Side-chain substitutions in a minibinder against a Citrobacter Ead/Ea22-like protein

The target, an Ead/Ea22-like family protein from Citrobacter, or possibly one domain of it: MTALNKQALLIENGQLVADTLRHLADNEIDSDYFAITSTNENGTEIDHELVITDYALQAAGTVDELVRALEAAEKRIAEHNFENRLLANADRDIKALRQRIAELEARTVCLPKLPVLGSNAEWYEGFAAGASGMRNECADAIRAAGIGVKGE

The starting design, an 89-residue minibinder: GRRRRRRDGSILLPLDDDVDEDMLALYELQALFLALIAAKRLARDDDDAIVIITIEFYKNGKVVEPIKYEFTFDDDDGGRVRVRQIEPD

The predicted pose of the binder on its target:
């Protein structure tokens, strides 16, 4: 039995019992004066002096109020469960976005390796200096954009 | 002092199969008033009667543990009926 089915049965049976108590009060029970003895949680006996039809009607009213409180509690639980599902989805999305941000922030690029100098020729030295300078400027521009530069 | 007559009765109440222990409490409340009606009938015009009503619920071919109510009728209290729950045997 699901919790939803049990609550529906409690409401239905509570309404039936309340209706029955009212029927008994109206039709089957004399309005005699009665004393009902109960025992409290300390073991003390307590006398309750009531007209018994009034007691039956009070019991019916109490059952009705308990049924209404159960219906209200069920509604609050359903709203809370819906809100919890929304929060769980948001937490999952936030976690995924945080992971994505960390992956993007961890990205690096590699710049091409500089050529090895294999000649004493002056033109070759100028080429190598120019290439190194441009590589350094590119690395600086990439770092300024928030991307890591790997190697060298 | 005058001794009160003791009379015993029982009520067997069927429950639908889908009534569980939580719902049983509702029918136990109703059973108090049914027991009162039965106790008055057993006491009739006896002003000094003690009536013990045993209520047994019947579900799925089995009897659930009974509830016992003691009703004390005392004419000296202006026809007052006292009710208390007592332990089943």
């Amino acid at each position: 039995m699901t919790a939803l089915n049990k609550q529906a049965l409690l409401i239905e049976n509570g309404q039936l019992v309340a209706d029955t108590l009212r029927h008994l009060a109206d039709n089957e029970i004399d309005s005699d004066y009665f004393a009902i003895t109960s025992t409290n949680e300390n073991g003390t006996e307590i006398d309750h002096e009531l007209v018994i039809t009034d007691y039956a009607l009070q019991a019916a009213g109490t059952v009705d109020e308990l049924v209404r409180a159960l219906e209200a509690a069920e509604k609050r639980i359903a709203e809370h469960n819906f809100e919890n599902r929304l929060l769980a989805n948001a937490d999952r999305d936030i976690k995924a976005l945080r992971q994505r941000i960390a992956e993007l922030e961890a990205r690096t690029v590699c710049l091409p390796k500089l050529p090895v100098l294999g000649s004493n020729a002056e033109w070759y030295e100028g080429f190598a200096a120019g290439a190194s300078g441009m590589r350094n400027e590119c690395a600086d521009a990439i770092r300024a954009a928030g991307i890591g530069v790997k190697g060298e | 002092g005058r001794r009160r007559r003791r009379r015993d009765g029982s009520i067997l109440l069927p429950l639908d199969d889908d009534v569980d222990e939580d719902m049983l409490a509702l029918y136990e409340l109703q059973a108090l008033f049914l027991a009162l009606i039965a106790a008055k009938r057993l006491a009739r015009d006896d002003d000094d009667a003690i009536v013990i009503i045993t209520i047994e619920f019947y579900k799925n071919g089995k009897v659930v543990e009974p509830i016992k109510y003691e009703f004390t009728f005392d004419d000296d209290d202006g026809g007052r009926v006292r009710v208390r729950q007592i332990e089943p045997d």

The site has two parts. The binder's first helix lies across a largely hydrophobic helical surface of the target, including Leu10, Val17, Leu21, Ile52 and Tyr55, while its fourth strand pairs with the target strand running from Tyr33 to Thr37. Acidic target residues, among them Glu28, Asp30, Asp32 and Glu49, lie around the rim.

All structures and effects here are computed, from comparisons of predicted interfaces, and none is measured. Each mutant is compared with the baseline, the best design up to that point.

Changing Leu32 to Phe, in the binder's first helix, has a positive predicted effect. The leucine only grazes the target's Tyr55, whereas the phenylalanine packs against both Tyr55 and Phe34. A larger, flat side chain probably bridges these two aromatic residues better. This mutant becomes the baseline.

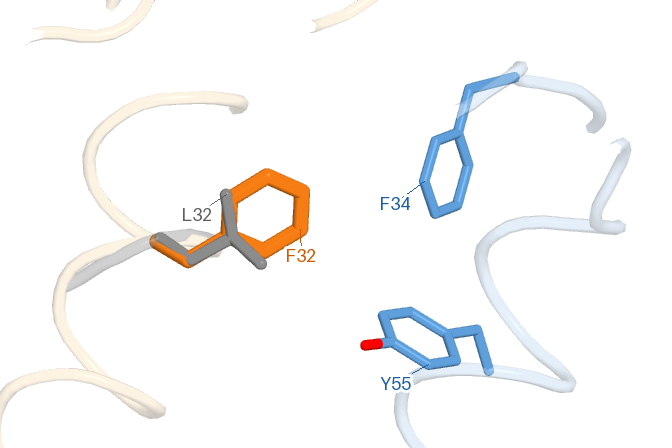
Leu32 to Phe beside target Phe34 and Tyr55, with the old side chain in gray, the new one in orange and target residues in blue. Only one of the repeated predictions is pictured each time, with dashes for its possible hydrogen bonds; the description keeps to bonds found in a majority of the models.

With Arg80 to Leu, in the loop before the binder's fourth strand, predicted binding is much weaker. The arginine forms a salt bridge with the target's Glu49, which leucine cannot replace. The mutant has no reliable docking position, so blaming the lost charge pair is an inference. Arg80 stays.

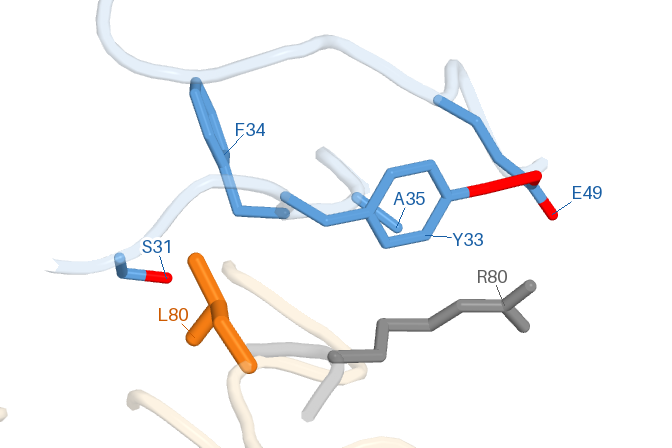
Arg80 to Leu, laid onto the earlier design's pose, near target Tyr33, Phe34, Ala35 and Glu49.

Combining Asp20 to Ala, Leu34 to Tyr and Val81 to Tyr gives a negative predicted effect. Binder position 20 loses a faint contact with the target's Lys6, and the new Tyr34 still packs on its Leu24. Tyr81 gains packing on target Phe34 and keeps the backbone hydrogen bond to Ala35, but loses the one to Tyr33. The binder's Ile37 and Arg41 also let go of target Glu28. No single substitution can be blamed, and none is kept.

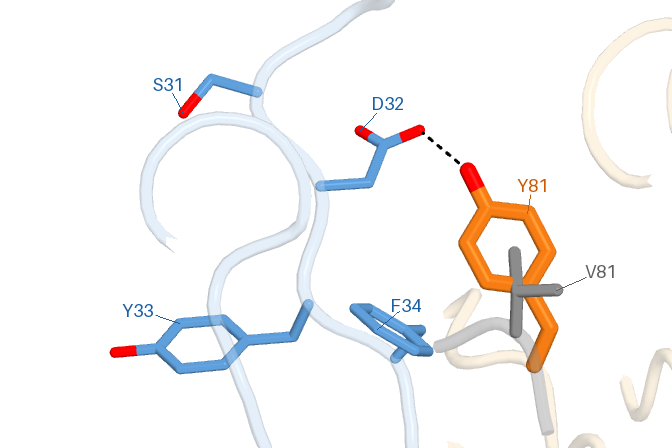
Val81 to Tyr with target Ser31, Asp32, Tyr33 and Phe34.

Predicted binding is far weaker when Tyr27 to Leu, Gly79 to Phe and Val81 to Leu are made together. In the baseline, Tyr27 hydrogen-bonds to the target's Asn13 and packs on its Val17, Gly79 brushes its Tyr33, and Val81 pairs with its strand. Leucine has no hydroxyl for that hydrogen bond, and phenylalanine could crowd the loop, but the mutant cannot be placed with confidence and the causes cannot be separated.

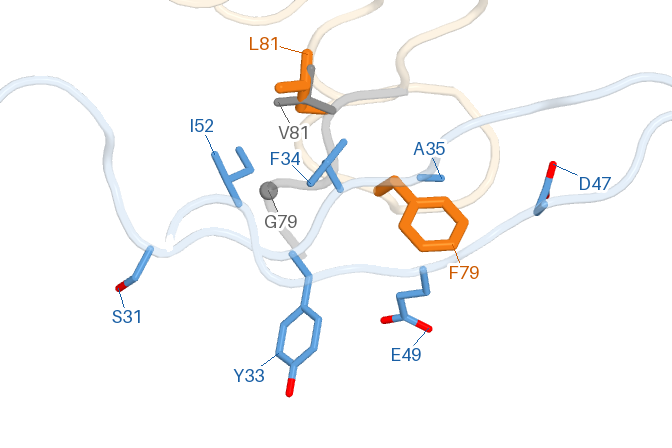
Val81 to Leu and Gly79 to Phe near target Tyr33, Phe34, Ala35 and Glu49.

Met23 to Val, early in the binder's first helix, makes predicted binding stronger. Both side chains pack on the target's Leu9, Leu10 and Asn13. Elsewhere, the binder's Phe32 loses its packing on target Phe34 and Tyr55, and its Val83 loses a backbone hydrogen bond to Ala35. The contacts therefore do not explain the gain, although valine may cover the same patch with less flexibility to give up. Val23 joins the baseline.

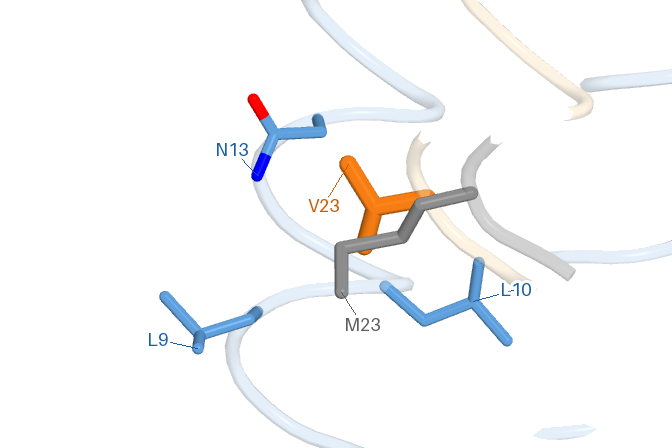
Met23 to Val against target Leu9, Leu10 and Asn13.

Lys40 to Arg, farther along that helix, leaves predicted binding essentially unchanged. The lysine has no consistent partner in this baseline, and the arginine only just reaches the target's Asp30. One loosely engaged positive charge seems to have replaced another, and the substitution is not adopted.

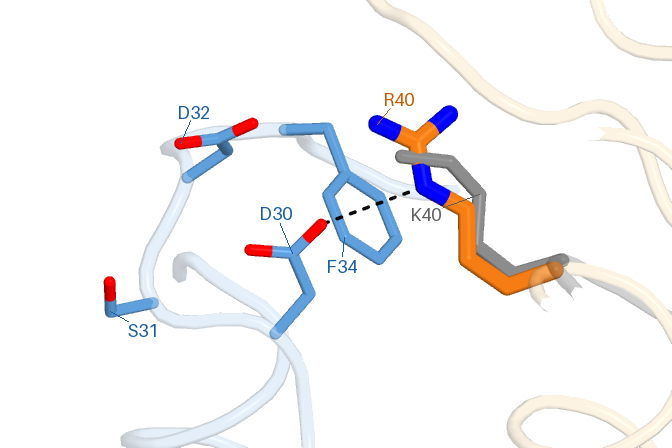
Lys40 to Arg near target Asp30, Ser31, Asp32 and Phe34.

For Phe33 to Leu, Arg82 to Glu and Val83 to His together, the predicted effect is strongly negative. The binder's Phe33 normally sits among target Leu21, Tyr55, Ala56 and Ala59, its Arg82 pairs with Glu45, and its Val83 makes backbone hydrogen bonds to Thr37 and Thr39. No dependable pose remains. An underfilled pocket, repulsion between glutamates or a disturbed strand could each contribute.

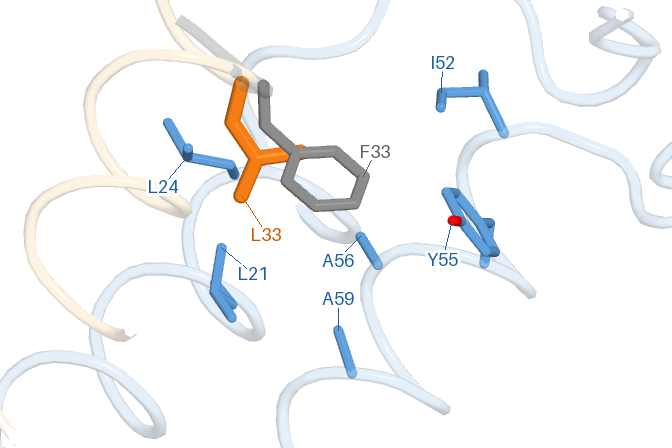
Phe33 to Leu, laid onto the earlier design's pose, among target Leu21, Ile52, Tyr55, Ala56 and Ala59.

Arg80 to Leu, now in the baseline carrying Val23, gives weaker predicted binding. This time there is a pose to inspect. The leucine packs on the target's Phe34, but the salt bridge to Glu49 is gone, and the binder's neighbouring Val81 loses both its packing on Phe34 and its backbone hydrogen bond to Ala35. The arginine may help hold the start of the strand in place.

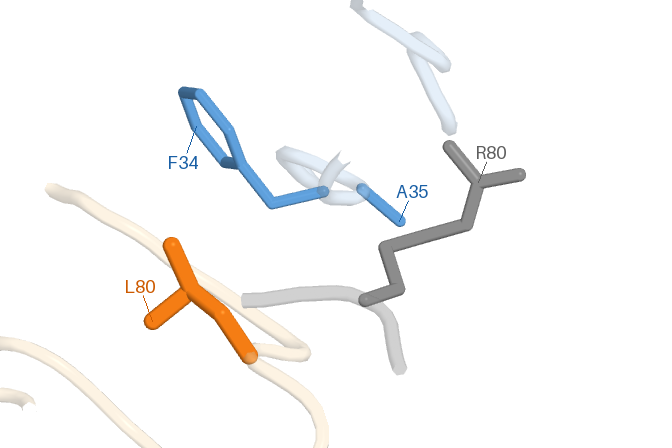
Arg80 to Leu, with the old binder laid onto the new pose, beside target Phe34 and Ala35.

Predicted binding falls sharply with Leu26 to Glu, and no convincing complex emerges. This leucine in the binder's first helix packs on the target's Leu10, Asn13, Gly14 and Val63. Glycine has no side chain and so leaves a hollow on the target helix, where a carboxylate would probably be buried without a compensating charge.

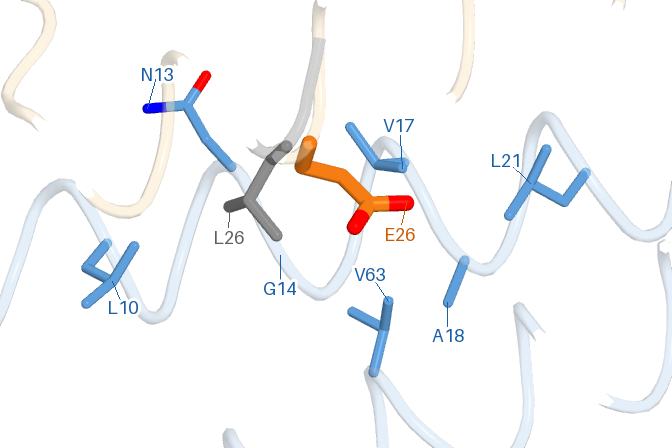
Leu26 to Glu, laid onto the earlier design's pose, near target Leu10, Asn13, Gly14, Val17 and Val63.

Leu26 to Ala also has a large negative predicted effect, again without a trustworthy pose. Alanine is uncharged and suits a helix, so buried charge cannot be the whole story at this position. Both mutants fit the idea that the hollow by the target's Gly14 needs a sizeable hydrophobic side chain. Leu26 stays.

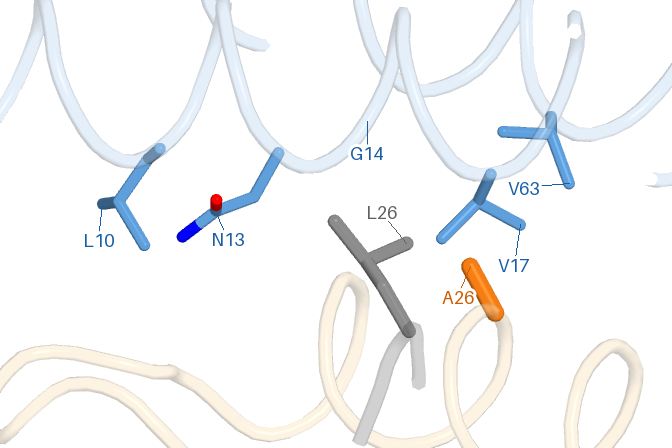
Leu26 to Ala with target Leu10, Asn13, Gly14, Val17 and Val63.

The mutant carrying Phe32 to Arg, Arg41 to Lys and Arg80 to Lys is predicted to bind much more weakly. Arg32 trades a light touch on the target's Ile36 for a hydrogen bond to its Tyr55. Lys41 fails to keep the salt bridge to target Glu28, while Lys80 keeps the one to Glu49. A charge at the hydrophobic position 32 and the lost Glu28 pairing are both plausible causes, and a few contacts gained elsewhere do not make up the difference.

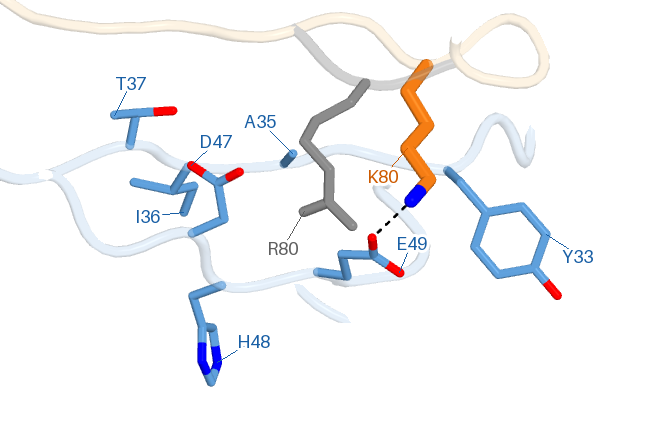
Arg80 to Lys near target Tyr33, Ala35, Asp47 and Glu49.

Asp20 to Glu, in the loop before the binder's first helix, has a roughly neutral predicted effect. Either acid makes only glancing contact with the target's Lys6, so the extra reach appears to buy nothing. The baseline keeps Asp20.

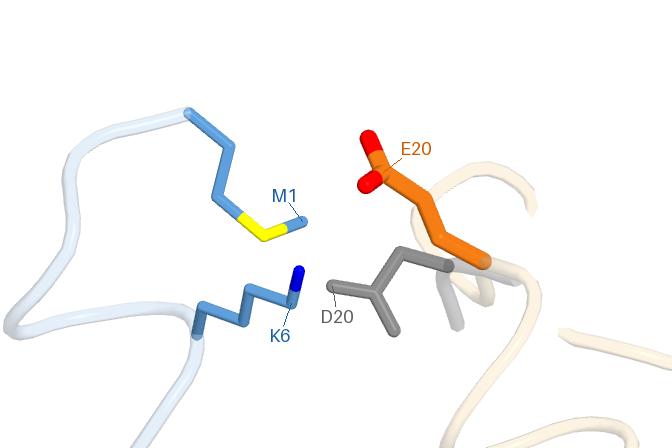
Asp20 to Glu near target Met1 and Lys6.

With Phe33 to Tyr, predicted binding is far weaker. The binder's ring still packs on target Leu21, Tyr55 and Ala56, but exchanges Ala59 for Ile29, and its Leu26 loses contact with target Leu10. These shifts are modest for so large an effect. A likely explanation is that the added hydroxyl is poorly accommodated in a close-fitting, mostly nonpolar pocket.

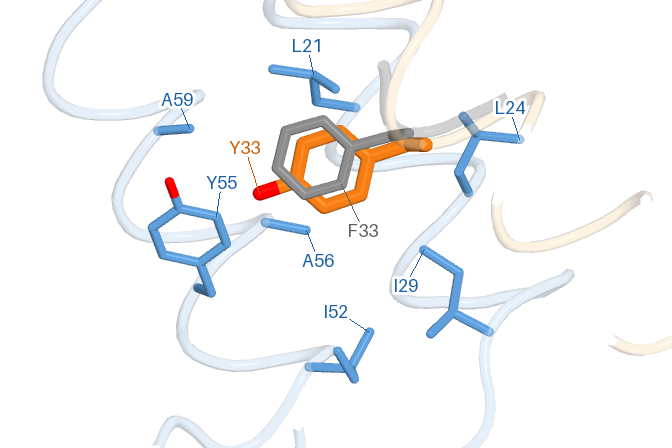
Phe33 to Tyr among target Leu21, Ile29, Tyr55, Ala56 and Ala59.

Gly78 to Lys makes no appreciable difference to predicted binding. The glycine, in the loop before the binder's fourth strand, has no lasting target contact, while the lysine packs on the target's Tyr33 and forms a salt bridge with its Glu49. Perhaps a second charge adds little at a glutamate that the binder's Arg80 already engages in the baseline. Gly78 is retained.

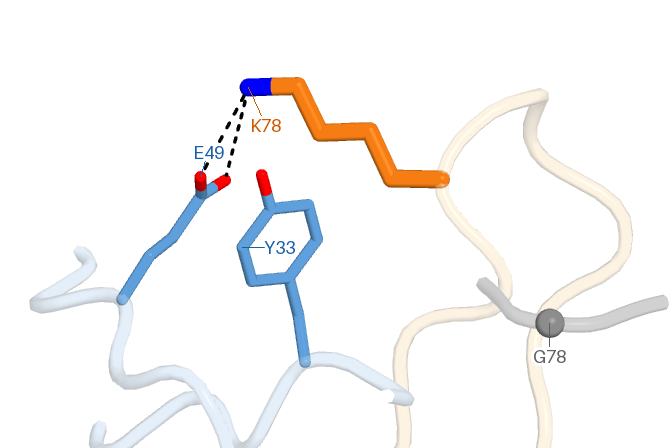
Gly78 to Lys, with the old binder laid onto the new pose, beside target Tyr33 and Glu49.

The predicted effect of Arg41 to Met, late in the binder's first helix, is negative. The salt bridge to the target's Glu28 disappears and methionine finds no steady partner, though the binder gains a few contacts elsewhere. Since lysine also failed to hold Glu28, arginine's reach and broad guanidinium group may matter as well as its charge.

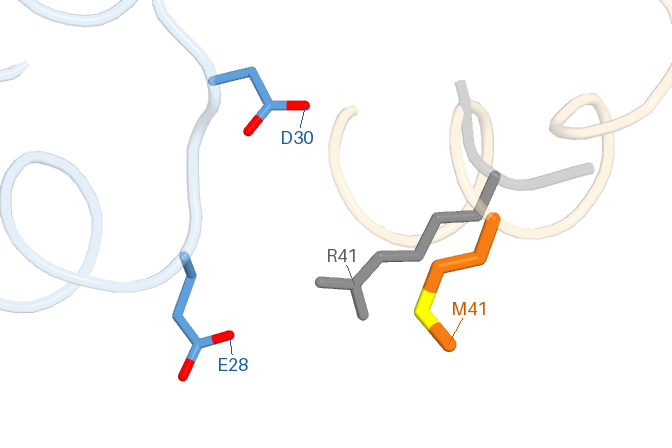
Arg41 to Met near target Glu28 and Asp30.

Asp22 to Gln, Leu36 to Val and Lys40 to Arg, all in the binder's first helix, together give stronger predicted binding. Gln22 packs on the target's Leu10 as the aspartate did. Val36 keeps target Ile52 and adds Phe34, and Arg40 forms a salt bridge with target Asp32. The binder's Phe32 also gains packing on Ile52 and Tyr55, and its Phe33 on Ile29, suggesting that the helix seats more closely. Arg40 alone was neutral, so the gain appears to need at least one of the other substitutions. All three enter the baseline.

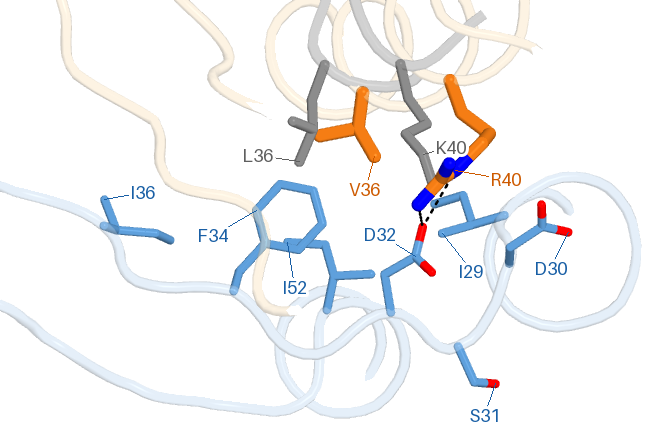
Leu36 to Val and Lys40 to Arg with target Ile29, Asp30, Asp32, Phe34 and Ile52.

Phe71 to Met, in the binder's third strand, weakens predicted binding. The phenylalanine packs on the target's Phe34, a contact that methionine does not sustain. The binder's Phe32 also loses target Ile52 and Tyr55, and its Phe33 loses Ile29. The ring at position 71 may thus support the helix's packing as well as touching the target, and it is retained.

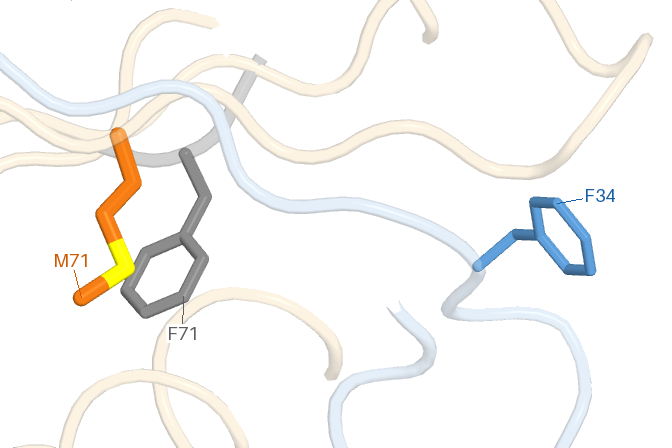
Phe71 to Met beside target Phe34.

The best design overall carries Asp22 to Gln, Met23 to Val, Leu32 to Phe, Leu36 to Val and Lys40 to Arg. Its predicted binding is much stronger than that of the starting design, and its interface is modelled with confidence.

The final sequence: GRRRRRRDGSILLPLDDDVDEQVLALYELQAFFLAVIAARRLARDDDDAIVIITIEFYKNGKVVEPIKYEFTFDDDDGGRVRVRQIEPD

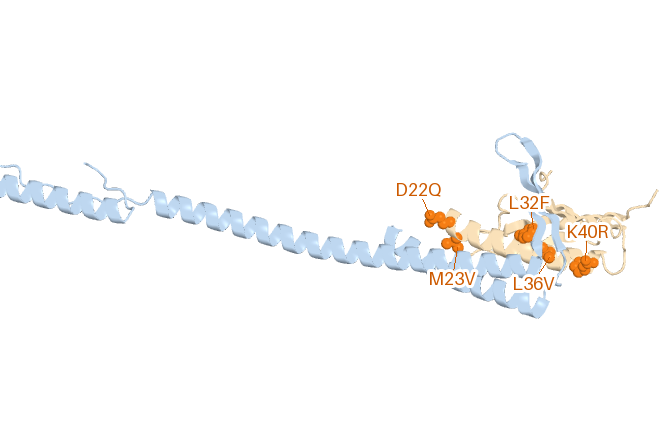
The whole final complex, with the target in pale blue, the binder in pale orange and side chains that differ from the start as orange spheres.

For this target, the predictions favor a hydrophobic helix face with closely matched side chains. The clearest preferences in the binder are Leu26 over the target's Gly14 and Phe33 in the pocket formed by its Leu21, Tyr55, Ala56 and Ala59. The binder's Phe32 and Phe71 extend the aromatic packing toward target Tyr55 and Phe34. Compact valine is favored at binder position 23, and suits position 36 in the company of Gln22 and Arg40.

Around that core, the predictions favor binder Arg41 opposite target Glu28 and Arg80 opposite Glu49. The best design also keeps Tyr27 hydrogen-bonded to the target's Asn13, and Val81 and Val83 paired with the target strand, although these residues were only changed in combinations. The substitutions to avoid are a charged or very small side chain at binder position 26, a hydroxyl on the ring at 33, loss of the ring at 71, and nonpolar replacements for Arg41 or Arg80. An extra salt bridge at the rim does not by itself guarantee stronger predicted binding.